The target is the large ribosomal subunit protein eL31 from Nanoarchaeota.

Target sequence: MPEETQLVQTENVQQNQQVQQTQENVEKKESIQEFHIKINIRKWILKTPLKRRAKKAAKIIREIIMKRYKSKNVLLSVRLNNYIWSRGIKKPPTKYNLKIIKKEDKIFVDIDE

Starting binder sequence: NEYFELVRKYAEQGMFGMVANGTYDILEEMGDEKRMDRFSDIVEERDMKKLMELFDEVVEAYQ

Modelled complex:
């Protein structure tokens, strides 16, 4: 995984030096996107010590979603959290049908049924 | 203390997984393997009363 510190620059601020507020044009992209995905986390769970598996499942799901949608602001629903822990700590579910709601940088993850 | 009240609300609503998830995180940060073993047994039994007793102990020890 690349883990470099990225000096991302956009050197594009030079132009508007109008003293006025020509910044009425602050348009926020407000879109709500919905995605439906299926994931299987078994291979990572099998490598995890038994007493840590349910928590690892939650972490793996969160990491997958963070990478897929390029955001660290990921919240798992109460229902999904309860499902992850529903079979004890040692035998969490490994296959998940997820509904993803993304608004700007905010991502909400729920069970898709 | 608002967080602790939230956890108690989850417990009143029967939301075992939310309480378990939070308790695990505190135990992992403390490195308290003895209480982690106890936590594991409680989760296997799905005993909310015991889980909340453990949560209260852990919160007090963490502060």
């Amino acid at each position: 995984m690349p883990e470099e510190t990225q000096l991302v620059q956009t050197e594009n601020v030079q132009q508007n030096q109008q003293v006025q507020q020509t910044q009425e044009n602050v348009e926020k992209k407000e879109s709500i996107q919905e995605f439906h995905i299926k994931i299987n986390i078994r291979k990572w769970i099998l490598k995890t010590p038994l007493k840590r598996r349910a928590k690892k499942a939650a972490k793996i799901i969160r990491e997958i979603i963070m990478k897929r949608y390029k955001s660290k602001n990921v919240l798992l629903s109460v229902r999904l959290n309860n499902y992850i822990w529903s079979r004890g700590i040692k035998k969490p579910p490994t296959k998940y049908n997820l509904k993803i709601i993304k608004k700007e940088d905010k991502i909400f993850v729920d069970i898709d049924e | 203390n608002e967080y602790f009240e939230l956890v108690r609300k989850y417990a009143e609503q029967g939301m075992f997984g939310m309480v378990a998830n939070g308790t695990y995180d505190i135990l992992e940060e403390m490195g308290d393997e003895k209480r982690m073993d106890r936590f594991s047994d409680i989760v296997e039994e799905r005993d909310m009363k015991k889980l909340m007793e453990l949560f209260d102990e852990v919160v007090e020890a963490y502060q």

Every structure and outcome here comes from computer prediction, with nothing measured in the lab.

What happens when the binder takes the replacements N21Y and D37E?

Result: The pair is predicted to be highly damaging. In the parent sequence, N21 on helix 2 hydrogen-bonds to the target's K55 and rests against its W85, while D37 on helix 3 forms a salt bridge with its K51. The variant has no reliable pose, leaving the cause unclear.

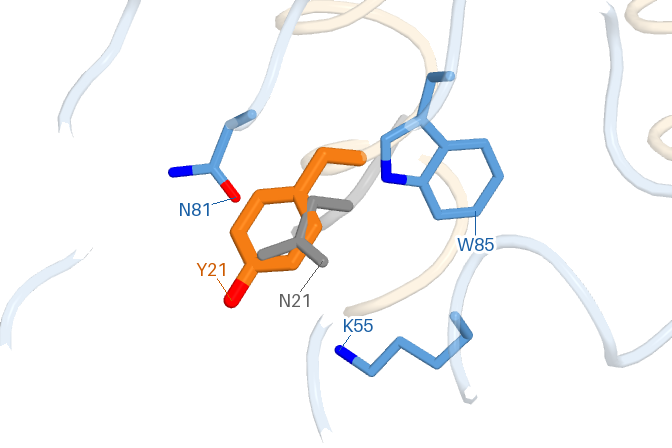
N21Y near the target's K55, N81 and W85, with the old side chain gray, the new one orange and target residues blue. These views use one predicted model apiece and draw its polar contacts as dashes; the description keeps to bonds found in a majority of the models.

How do F16M and E44K fare?

Result: This variant is predicted to bind more weakly. Position 16, on helix 2, only grazes the target's N82 either way. On helix 3, E44 accepts a hydrogen bond from the target's I89 backbone, which a lysine side chain cannot do. The binder shifts, and its M18 and R46 also lose hydrogen bonds.

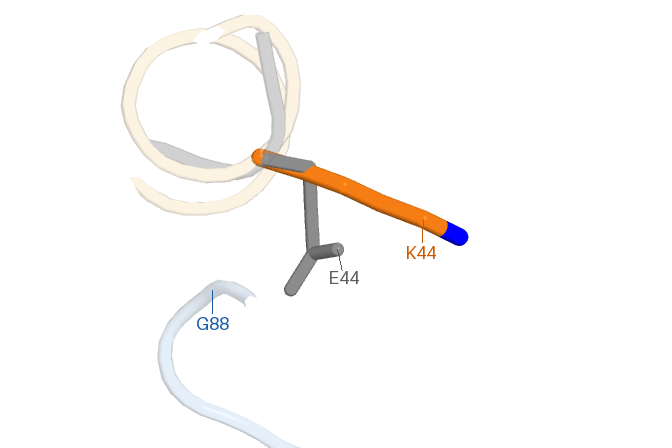
E44K by the target's G88, with the old binder overlaid on the new pose.

What about E28R with D37S?

Result: Together they are predicted to destabilize the complex severely. The binder's E28, on helix 2, and D37 normally pair with the target's K59 and K51. No dependable pose emerges, but removing two acids and adding a positive charge plausibly suits these lysines poorly.

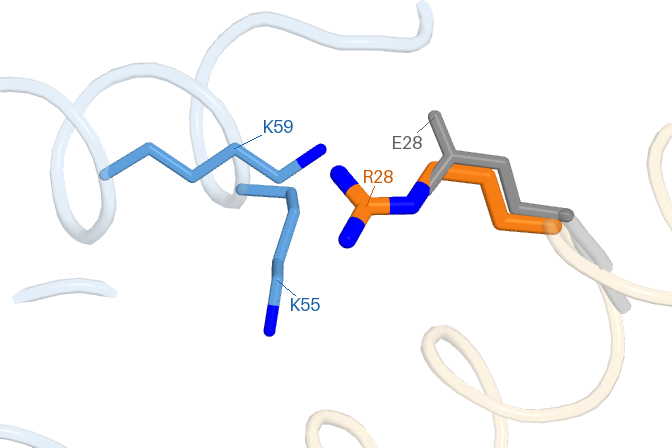
E28R near the target's K55 and K59, with the variant overlaid on the earlier pose.

What do M18R and V43E do?

Result: They are expected to hurt a great deal. M18 on helix 2 lies against the target's V78 and N81, and V43 on helix 3 against its G88 and I89. Putting charges into these largely nonpolar contacts may be costly, though the variant's placement is too uncertain to tell.

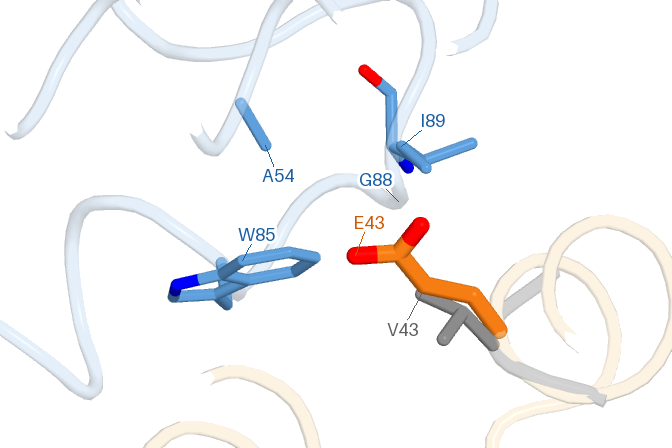
V43E near the target's A54, W85, G88 and I89, with the variant overlaid on the earlier pose.

How does the binder respond to Y24E and E28A?

Result: Predicted binding is far weaker. The replacements remove the ring of Y24, which sits on helix 2 against the target's K55 and W85, and the acid that pairs with its K59. Either loss could matter, and there is no trustworthy pose to consult.

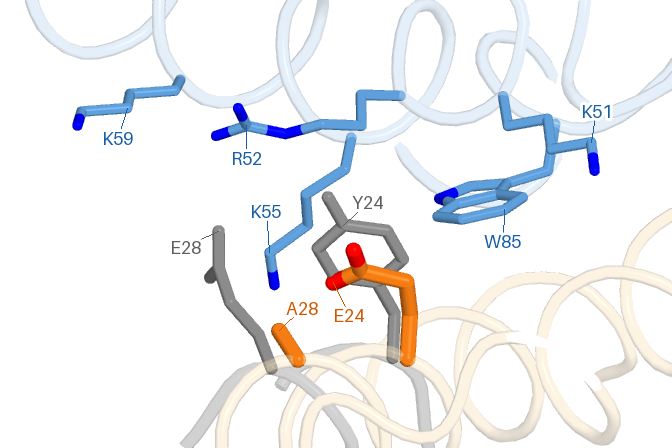
Y24E and E28A near the target's K51, R52, K55, K59 and W85.

What if two acids are shortened, with E28D and E44D?

Result: The variant is predicted to destabilize the complex. D28 trades the salt bridge with the target's K59 for one with its R52, and D44 keeps the hydrogen bond to its I89 backbone. These contacts do not clearly explain the decline.

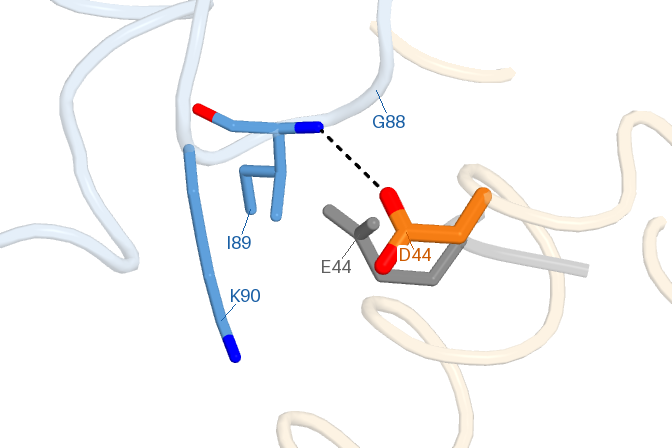
E44D beside the target's G88, I89 and K90.

Where do M15N and N21Q lead?

Result: These replacements are expected to hurt. M15, in the loop before helix 2, lies against the target's V78. Asparagine offers less nonpolar surface there, and glutamine lengthens the side chain facing the target's K55, but the pose is too uncertain to assign a cause.

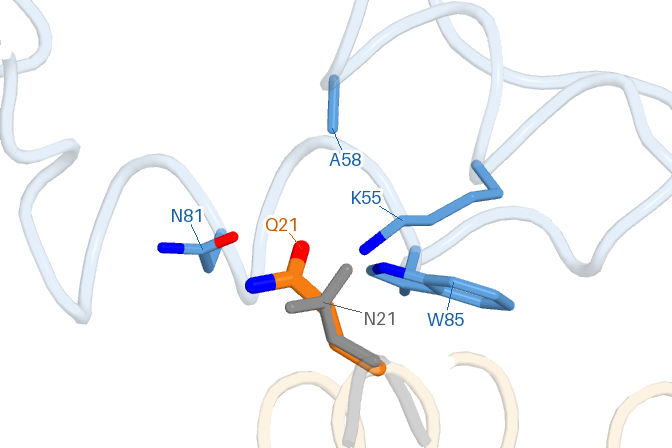
N21Q near the target's K55, A58, N81 and W85, with the variant overlaid on the earlier pose.

What is the effect of Y24W and S40A?

Result: The combination is predicted to be very damaging. Tryptophan enlarges the ring against the target's K55 and W85, while alanine removes a helix 3 hydroxyl from a residue that only brushes its K51, I89 and K90. Crowding is possible, but no reliable pose supports that guess.

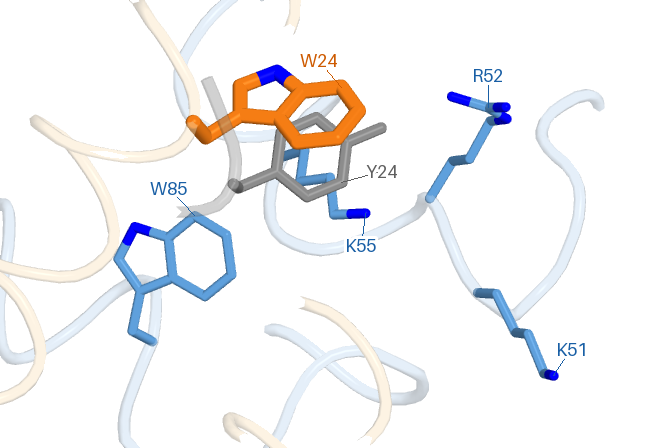
Y24W near the target's K51, R52, K55 and W85.

How do N21S and R46K compare with the parent sequence?

Result: Weaker binding is predicted. S21 preserves the contacts with the target's K55 and W85. In the loop after helix 3, K46 still touches the target's S86 but loses arginine's hydrogen bonds to the W85 and S86 backbone. The binder's M18 and E44 lose hydrogen bonds too, which may add to the cost.

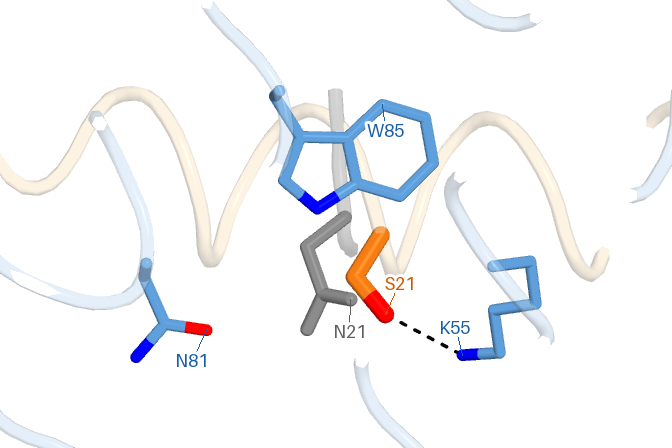
N21S beside the target's K55, N81 and W85.

And N21L with D37E?

Result: This pair is predicted to be damaging. E37 keeps the salt bridge with the target's K51. L21 nestles against its N81 and W85 but cannot hydrogen-bond to K55. The binder's E44 and R46 each give up a bond to the target backbone, so lost polar contacts may outweigh the new packing.

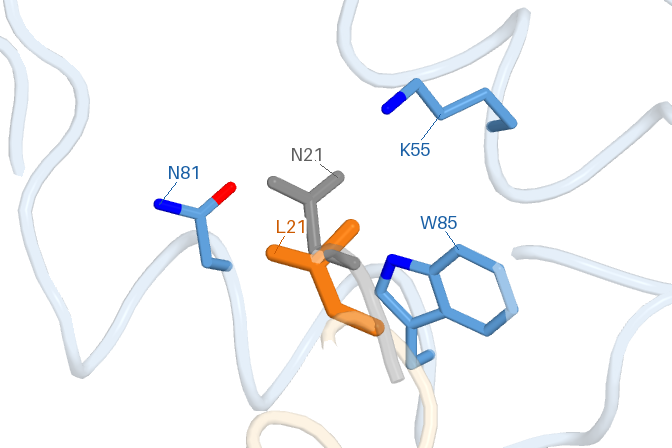
N21L beside the target's K55, N81 and W85.

What comes of combining M15D and N21S?

Result: The variant is predicted to bind much more tightly and becomes the parent sequence. D15 stays against the target's V78 and adds a hydrogen bond to its N81, while S21 holds on to K55 and W85. The binder shifts, so that the backbones of its G14 and F16 bond to the target's N82, and that of G17 to W85, although M18 and Y24 lose some contacts. N21S also appeared in a weaker variant, which hints at a role for D15 without isolating it.

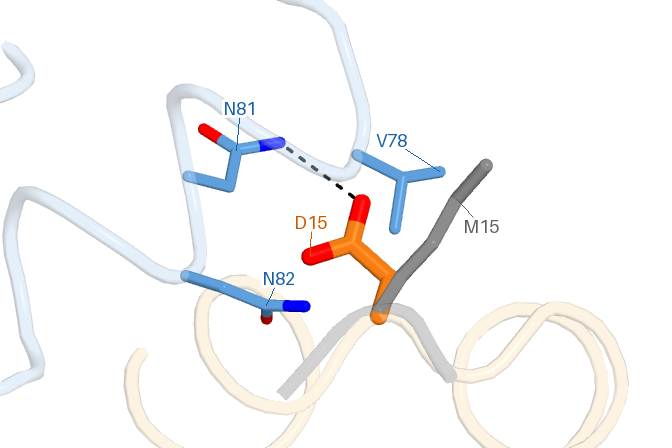
M15D near the target's V78, N81 and N82, with the old binder overlaid on the new pose.

How does this parent sequence take D37G and R46K?

Result: They are expected to hurt. Position 46 touches the target's S86 as either residue, but G37 forfeits the salt bridge with its K51. That loss, along with glycine's tendency to loosen helices, is a plausible explanation.

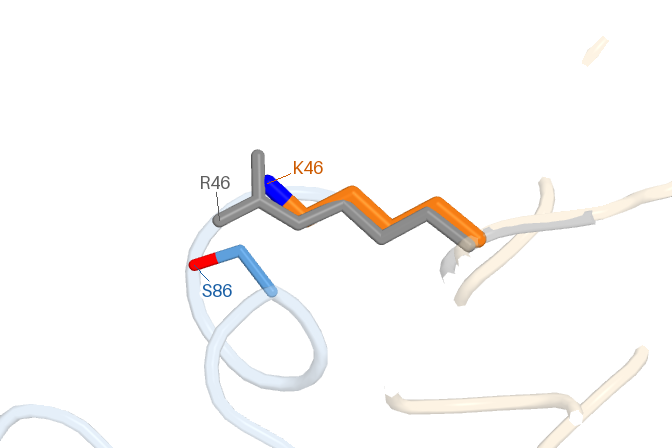
R46K beside the target's S86.

What happens with Y24E and E44Q?

Result: Predicted binding weakens. Y24 now leans on the target's R52 and K55, whereas glutamate makes only glancing contact despite its complementary charge. Position 44 scarcely reaches the target before or after, so losing the ring seems the likelier cause.

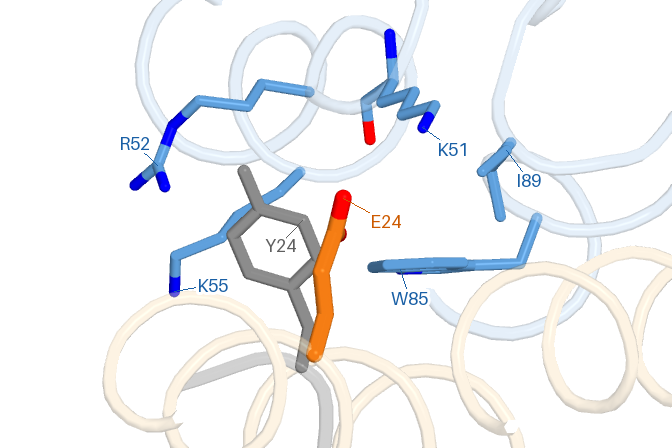
Y24E near the target's K51, R52, K55, W85 and I89.

What if E44Q is paired with D25G?

Result: The complex is predicted to be strongly destabilized, and its pose is unreliable. Glycine removes D25's salt bridge with the target's K55 and may weaken helix 2. Since the parent's E44 only skims the target's G88, suspicion falls mainly on D25G.

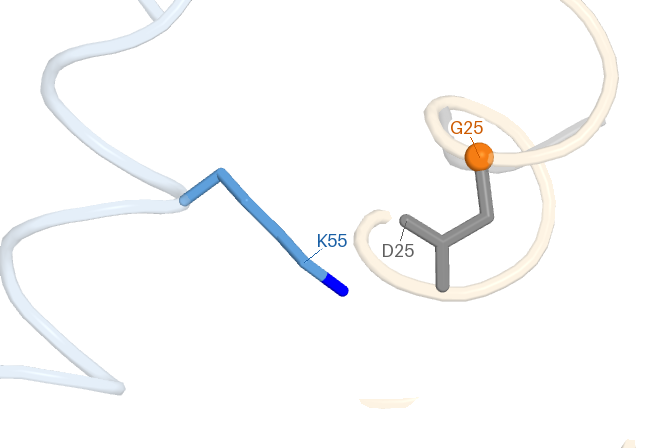
D25G near the target's K55, with the variant overlaid on the earlier pose.

How do two arginines, F16R and S21R, fare?

Result: They are predicted to be advantageous, and both enter the parent sequence. R16 keeps the backbone hydrogen bond to the target's N82 and also packs against it. R21 gives up serine's bond to the target's K55 and lies along K55 and W85, despite the nearby like charge. As the binder shifts, its Y24 gains a hydrogen bond to the target's K51 backbone. The added contacts may outweigh the repulsion.

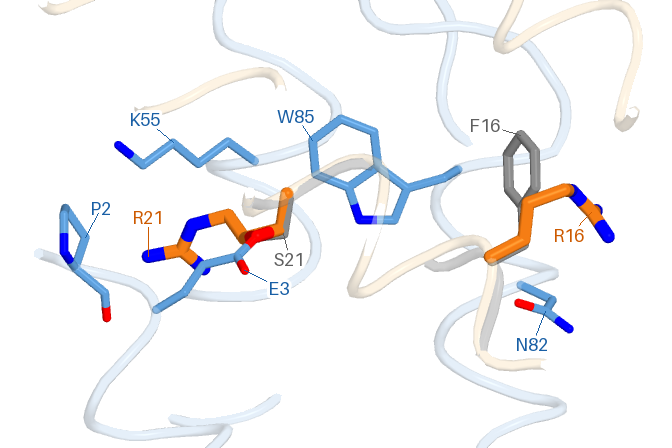
S21R and F16R with the target's P2, E3, K55, N82 and W85, the old binder overlaid on the new pose.

What do D15Y and E33D change?

Result: This variant is predicted to bind more tightly, and it becomes the parent sequence. Y15 loses the hydrogen bond to the target's N81 but covers its V78 and N82. On helix 3, the shorter D33 drops a salt bridge with the target's K51. In the shifted pose, the binder's Y10 and M18 also meet V78, and R16 bonds to the target's S86 backbone. Fuller burial of V78 may compensate for the lost polar contacts.

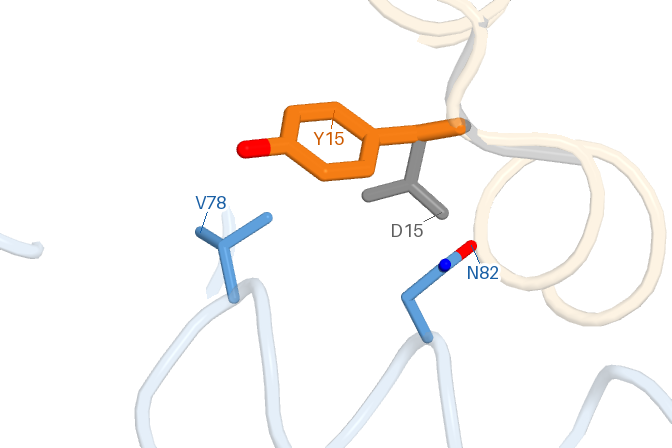
D15Y near the target's V78 and N82, with the old binder overlaid on the new pose.

What about R16N with M36F?

Result: The pair is expected to hurt badly. N16 loses arginine's bond to the target's S86 backbone and hardly touches its N82. On helix 3, F36 packs against the target's K51 and I89, where methionine only skimmed I89, but the binder shifts and its S40 leaves I89. Either replacement could be responsible.

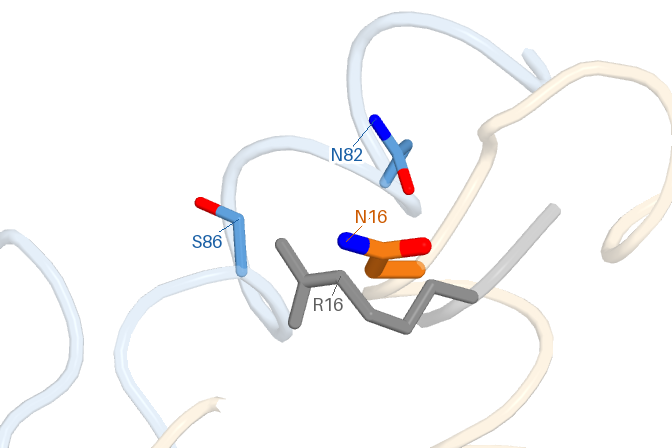
R16N near the target's N82 and S86.

The best design is therefore the parent sequence carrying M15Y, F16R, N21R and E33D relative to the start. It has a confidently modelled interface and is predicted to bind far more tightly than the starting binder.

Final binder sequence: NEYFELVRKYAEQGYRGMVARGTYDILEEMGDDKRMDRFSDIVEERDMKKLMELFDEVVEAYQ

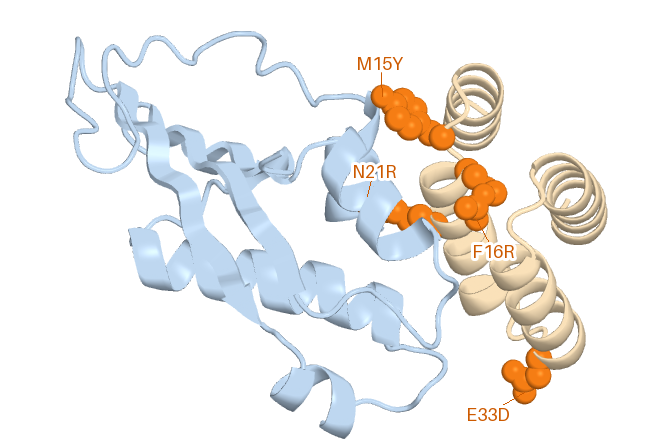
The final complex, with the target pale blue, the binder pale orange and side chains that differ from the start as orange spheres.

What does this target want from a binder? The predictions favor nonpolar cover for its V78 from the binder's Y10, Y15 and M18, and for its G88 and I89 from F39, S40 and V43. They favor binder backbone hydrogen bonds to the target's N82, here from G17 and M18, and long polar side chains at binder positions 16 and 21, where arginines reach the target's S86 backbone, N81 and W85. Tyrosine suits binder position 24, against the target's K55 and W85, and acids at 25, 28 and 37 complement the target's lysine-rich patch, with E28 and D37 forming the final salt bridges.

The predictions discourage charges at binder positions 18 and 43, glycine in place of the helical acids, and glutamate or tryptophan at 24. Because every variant carries two replacements, these preferences for individual positions remain inferences.